Q: The target is the TY-Chap C-terminal domain-containing protein from Actinomycetes: MTLRRDQIEWACADSTALIELVGFGMDEVVELRELAEHEWDRGNAEIAQHLEQEASAWGHTVRLLRAALAAAGIEEHTGRHRRAS

The starting nanobody, numbered sequentially along its chain, is: QVQLQESGGGSVQAGGSLKLSCAASGRALSDLTIGWFRQAPGQDREFVATILKSGFTFYADSVKGRFTISRDNAKNTGYLQMNSLKPEDTAVYYCAAGERPGARLTYLYDYWGQGTQVTVSS

Predicted complex (target, then binder):
Amino acid sequence: MTLRRDQIEWACADSTALIELVGFGMDEVVELRELAEHEWDRGNAEIAQHLEQEASAWGHTVRLLRAALAAAGIEEHTGRHRRAS
Amino acid sequence: QVQLQESGGGSVQAGGSLKLSCAASGRALSDLTIGWFRQAPGQDREFVATILKSGFTFYADSVKGRFTISRDNAKNTGYLQMNSLKPEDTAVYYCAAGERPGARLTYLYDYWGQGTQVTVSS
Repeated sequence: MTLRRDQIEWACADSTALIELVGFGMDEVVELRELAEHEWDRGNAEIAQHLEQEASAWGHTVRLLRAALAAAGIEEHTGRHRRAS
Repeated sequence: QVQLQESGGGSVQAGGSLKLSCAASGRALSDLTIGWFRQAPGQDREFVATILKSGFTFYADSVKGRFTISRDNAKNTGYLQMNSLKPEDTAVYYCAAGERPGARLTYLYDYWGQGTQVTVSS
């Protein structure tokens, strides 16, 4: 389970939503992988594989959301431009 | 400090509907993520649904399409509309709230209600 395209587009118009969804997605990746390990240990390979696929989908979604956050940050300031260090 | 009070539980026949409420005091729910969990006798507490501050919702697969989480920030109240109820939905339902975006991880929720019983008979 991850986000639909329209939900991602909605989030891209709202930096607060982007930050919140990145945090949510990162926690989902961790939990789904822990659940998958539990199911592997119980011998439920089909369920475990499904959970790993969902974790990977959330990982990809988080990457997209972070890219959108970085793009939104261009107006506010990002590390992609000159930075006083 | 946040206090959460569930209401709306009860007994219903399979196929019926119930709407649970979670009234909050002490702090605005608009600043929090709201979650619903449930616990059947002898089982671990199970994630049901969450609504983030931004309005995004997520559901356990077992309730997707049947349950709807929502909130009314003006009334400082969260809701869980439960349709097409099955005997398997019988549990104590808990409202929870937290500052972090929460999902199925109970430790991400800082505040918990006392629970309200939902019983679905065949």

A: All structures and outcomes here are computed, and none comes from a binding measurement.

Q: The first variant combines Y59F in the binder's CDR2 with G102I and A103G in CDR3. A103 rests on target F24, while G102 only grazes F24 and Y59 grazes target M1. How does it fare?

A: It is predicted to bind worse than the starting design, and no reliable pose emerges. Moving a glycine within CDR3 may reshape the loop, but the three effects cannot be separated.

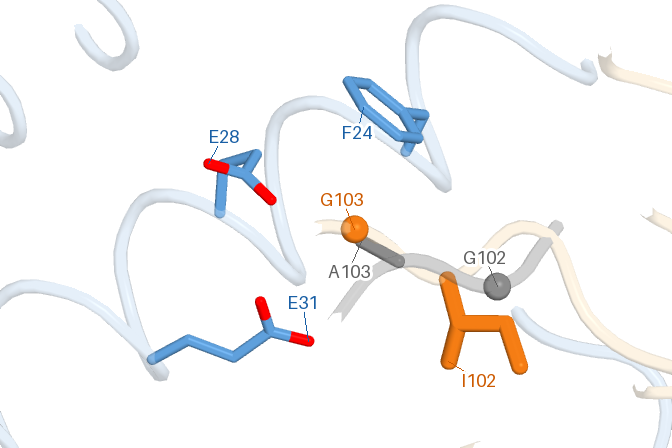
A103G and G102I near target F24, E28 and E31, with old side chains gray, new ones orange and target residues blue. Here and below, any dashes link polar atoms that lie close in one sampled model; the description keeps to bonds found in a majority of the models.

Q: What about P101L? This CDR3 proline also lies against target F24.

A: The substitution is predicted to be deleterious, leaving the binder's placement uncertain. Leucine is hydrophobic too, so the proline may matter for its compact ring and its restraint on the backbone.

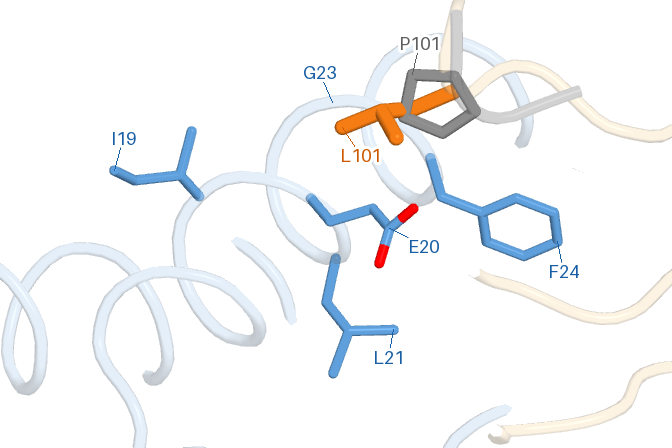
P101L laid onto the earlier pose, near target E20, G23 and F24.

Q: And A103V alone, enlarging the alanine that meets target F24?

A: It scores below the starting design, again without a dependable pose. Valine branches right beside the backbone, which may be awkward at this point in the loop.

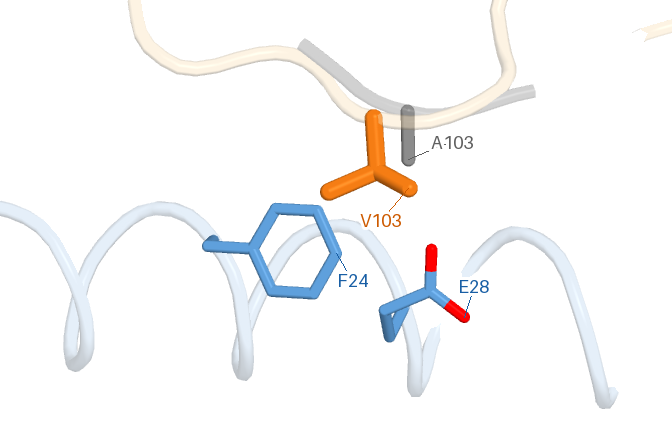
A103V overlaid on the earlier pose, beside target F24 and E28.

Q: In CDR2, F56 packs against target Q7, W10, A11, A17 and L21. What does F56M do?

A: It is expected to enhance affinity, and this variant becomes the current lead. M56 keeps Q7, W10 and L21 but gives up the two alanines, and binder F58 loses target W58. Fewer contacts do not explain a gain, though a flexible chain may fit this largely nonpolar patch more comfortably than a rigid ring.

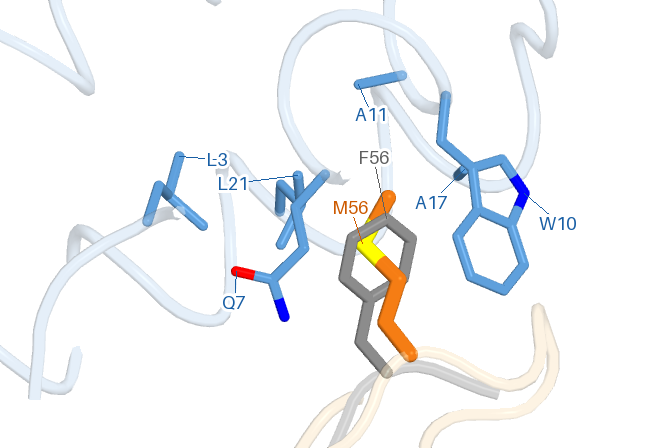
F56M among target Q7, W10, A11, A17 and L21.

Q: Next come R104Y and Y107S in CDR3. R104 forms a salt bridge with target E28 and leans on E31, while Y107 only brushes target R82.

A: The pair is predicted to bind worse than the current lead. Y104 packs against E28 and L35, and S107 has no lasting contact. Losing the salt bridge with no other charge to replace it may be the cost, though the serine could contribute.

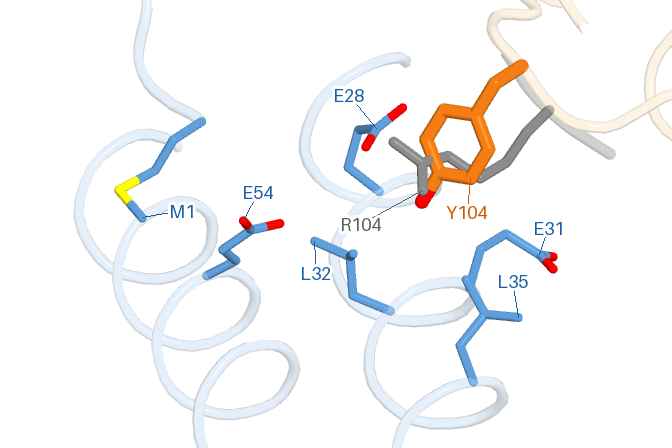
R104Y with target E28, E31, L32 and L35.

Q: What happens with M56N, where the methionine contacts target Q7, W10 and L21?

A: It scores far below the current lead, and the complex cannot be modelled with confidence. A short, polar amide is probably a poor partner for the tryptophan and leucine.

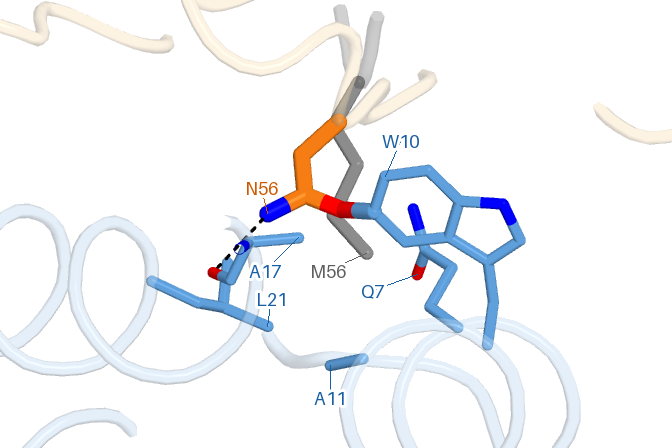
M56N near target Q7, W10 and L21.

Q: How about F58Y with L105F? In CDR2, F58 sits against target M1, L3, Q7, L21 and F24, and in CDR3, L105 touches target E31.

A: Together they are expected to reduce affinity sharply, and no trustworthy pose remains. The tyrosine hydroxyl may be hard to accommodate in such hydrophobic surroundings, but the bulkier F105 could also be responsible.

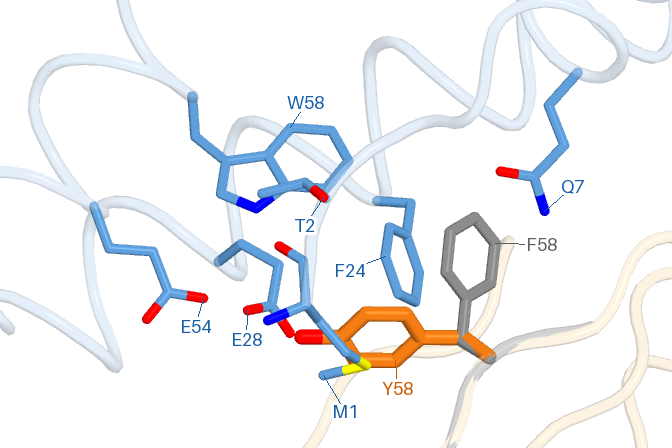
F58Y laid onto the earlier pose, near target M1, Q7, F24 and W58.

Q: Another variant replaces two CDR3 arginines through R100Y and R104K. R100 pairs with target D27 but lies near the like-charged R82, and R104 pairs with target E28 and touches E31.

A: This is predicted to be deleterious. K104 retains the E28 salt bridge and the E31 contact, whereas Y100 leaves D27 and packs against target R80. Binder F47 and F58 also lose target M1. The missing D27 salt bridge is a plausible cause, although neither substitution is tested alone.

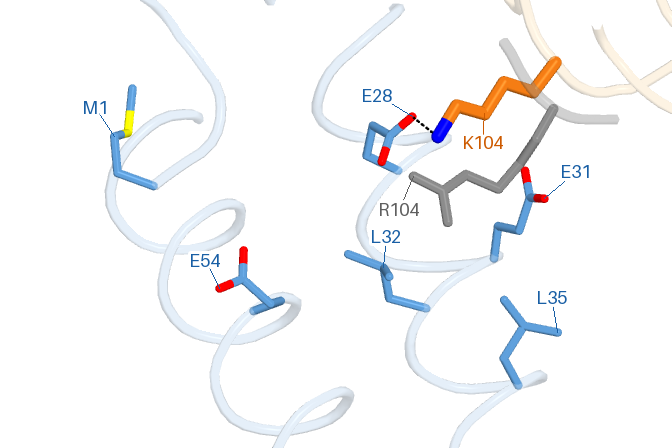
R104K beside target E28 and E31.

Q: What of S54D, M56L and Y59M, all in CDR2? S54 touches target A17 and hydrogen-bonds to E20 through both backbone and side chain. M56 contacts target Q7, W10 and L21, and Y59 skims M1.

A: The variant is predicted to bind much worse, with no well-defined pose. Aspartate would put a negative charge beside E20 and remove the hydroxyl donor. That is a likely penalty, but the other two substitutions may add to it.

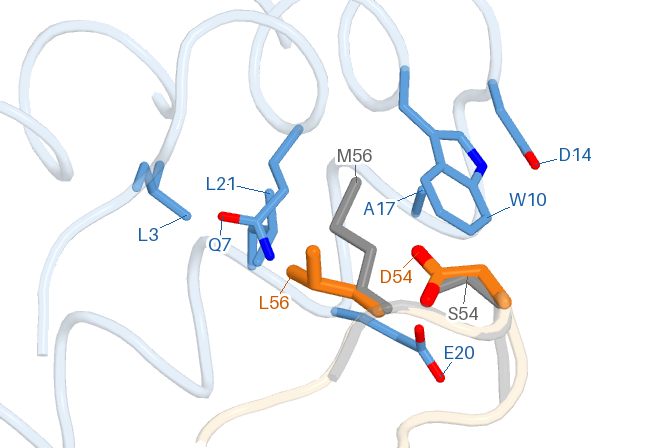
S54D and M56L overlaid on the earlier pose, near target W10, A17, E20 and L21.

Q: And Y107N, at the tyrosine that just reaches target R82?

A: It is predicted to be neutral, so the current lead stands. N107 makes only a glancing contact with target E31, which binder R104 stops touching. Position 107 appears peripheral in this design.

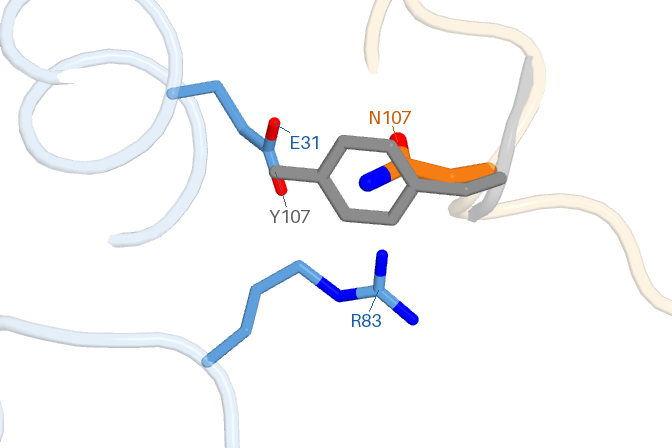
Y107N near target E31 and R83, with the old binder laid onto the new pose.

Q: Suppose A103R and R104L are made together. A103 rests on target F24, while R104 has its salt bridge to E28 and its contact with E31.

A: This variant scores above the current lead and takes its place. R103 forms salt bridges with target E28 and E54, plus backbone hydrogen bonds to E28 and E31. L104 packs against target L32 and L35 and makes its own backbone hydrogen bond to E31. Binder L105, Y107 and L108 gain contacts with target L35, E34 and E31, respectively, while contacts with target M1 and between binder P101 and target E20 disappear.

The two substitutions seem to divide the work: the charge shifts to where it reaches two glutamates, freeing position 104 to meet leucines. Neither can be credited alone.

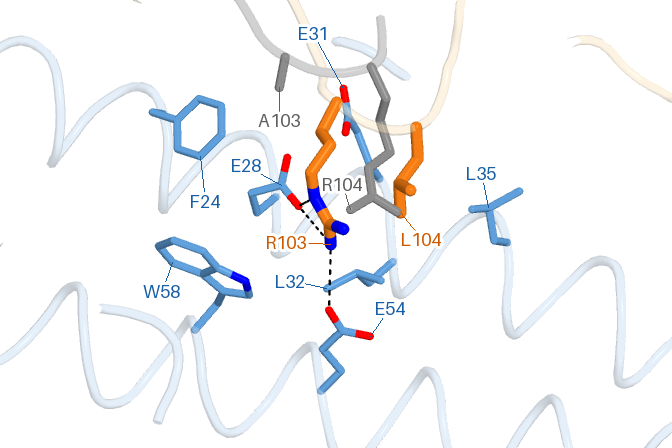
A103R and R104L with target E28, E31, L32, L35 and E54.

Q: Back in CDR2, K53 hydrogen-bonds to target E20 through its backbone. What does K53I do?

A: Predicted binding is about unchanged, and the substitution is not retained at this step. I53 makes the same backbone bond, which suggests the lysine's charge contributes little.

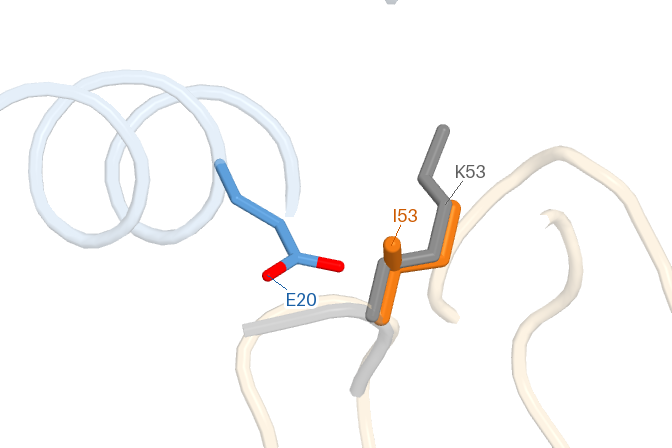
K53I beside target E20.

Q: What about L105N? That leucine now lies against target E31, E34 and L35.

A: It scores about level with the current lead, which stays. N105 touches and hydrogen-bonds to E31. Meanwhile binder R103 loses its backbone bond to E31, Y107 its bond to E34, and L108 its contact with E31. The new polar interaction may roughly offset these losses.

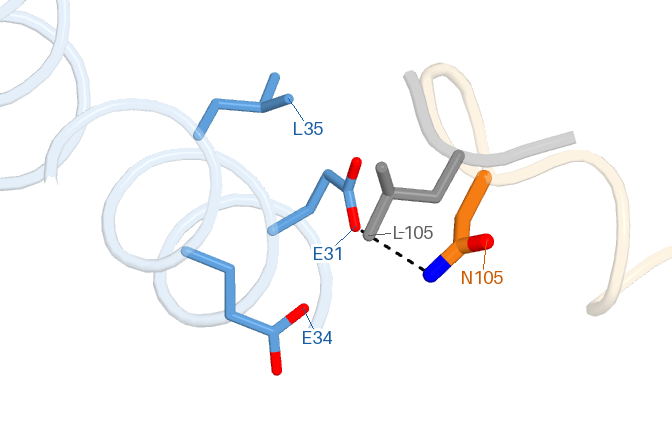
L105N near target E31, E34 and L35.

Q: How does S54G with G98S fare? S54 touches target A17 and hydrogen-bonds to E20, whereas G98 in CDR3 has no persistent target contact.

A: The pair is predicted to be strongly deleterious, with the binding mode left unresolved. Glycine removes the hydroxyl that bonds to E20, as aspartate did, which points to a role for the serine. Neither variant isolates it, however, and S98 could distort CDR3.

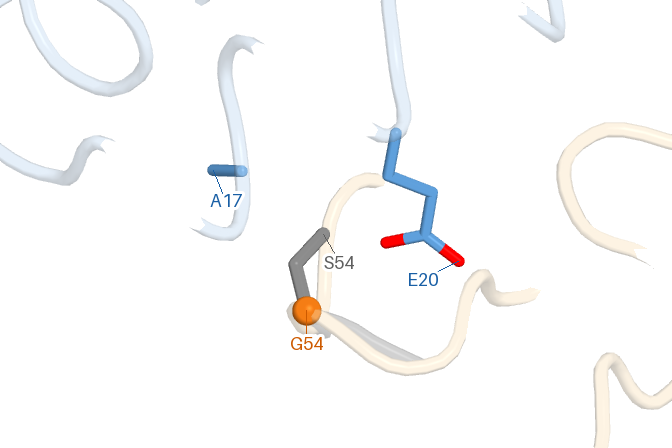
S54G laid onto the earlier pose, near target A17 and E20.

Q: Now K53I and L105N are combined with L108V. K53 has its backbone bond to target E20, L105 contacts E31, E34 and L35, and L108 in CDR3 touches E31.

A: The combination is expected to enhance affinity greatly and becomes the current lead. I53 keeps the backbone bond. N105 now hydrogen-bonds to target D27 and packs against D27 and E31, while V108 lightly touches D27. Binder S54 gains target T16, binder L52 loses target F24, and binder R103 and L104 lose their backbone bonds to E31.

K53I and L105N were each neutral alone, so the gain seems to involve L108V, by itself or in concert with them. Perhaps the smaller valine lets the loop settle with N105 facing D27.

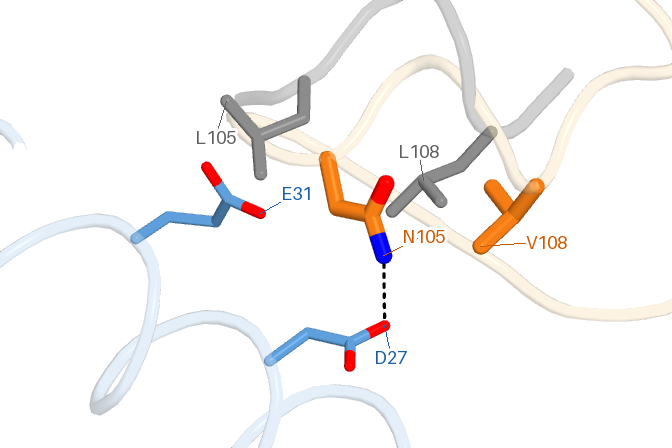
L105N and L108V near target D27 and E31, with the old binder laid onto the new pose.

Q: What about G55R, F58V and L104E? In CDR2, G55 grazes target W10 and F58 covers L3, L21 and F24. L104 contacts target E31, L32 and L35.

A: The variant is predicted to bind far worse, and no convincing pose is found. Valine may underfill the hydrophobic patch, glutamate would bring a negative charge to leucines and an acidic neighbor, and arginine could strain the CDR2 turn. Their individual shares are unknown.

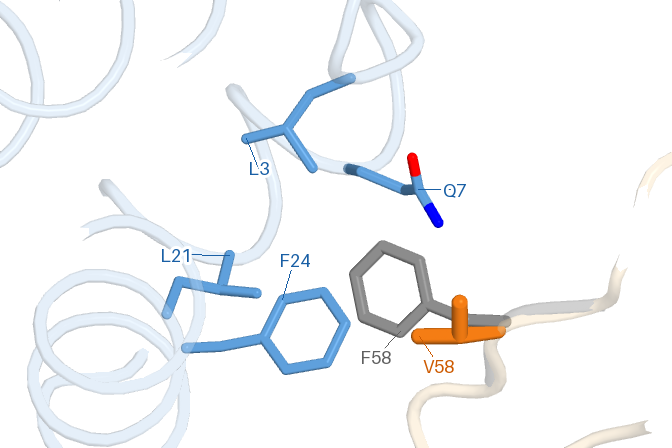
F58V overlaid on the earlier pose, among target L3, Q7, L21 and F24.

Q: Which design comes out best overall?

A: The one carrying K53I, F56M, A103R, R104L, L105N and L108V. It scores far above the start, and its interface is confidently modelled: QVQLQESGGGSVQAGGSLKLSCAASGRALSDLTIGWFRQAPGQDREFVATILISGMTFYADSVKGRFTISRDNAKNTGYLQMNSLKPEDTAVYYCAAGERPGRLNTYVYDYWGQGTQVTVSS

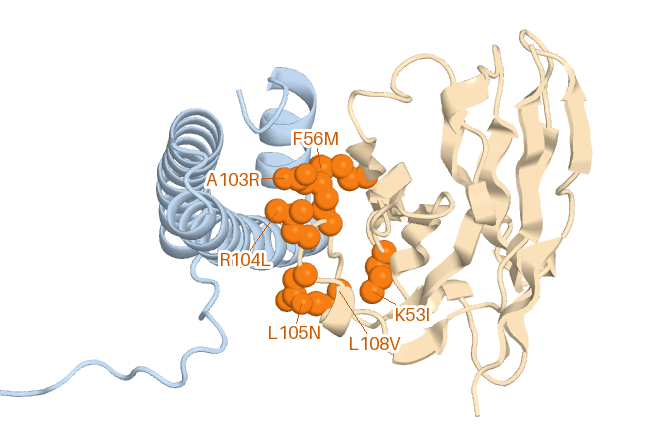
The final complex, with the target pale blue, the binder pale orange and side chains that differ from the start as orange spheres.

Q: So what does this target want from a binder?

A: The predictions favor nonpolar side chains on its hydrophobic patches and positive charges or hydrogen-bond donors at its acidic residues. In CDR2, that means flexible M56 against target W10 and L21, aromatic F58 over target L3, L21 and F24, and small, polar S54 bonding to target E20. Binder positions 53 and 57 add backbone bonds to target E20 and Q7.

In CDR3, they favor P101 on target F24, R100 paired with target D27, and R103 bridging target E28 and E54 while L104 covers target L32 and L35. N105 bonds to target D27 in the design that also carries I53 and V108.

They disfavor asparagine at binder position 56, leucine at 101 and valine at 103. On less certain evidence from combined substitutions, it also seems best to avoid acidic residues at 54 or 104, replacing S54 or F58, and giving up the salt bridges to target D27 and E28.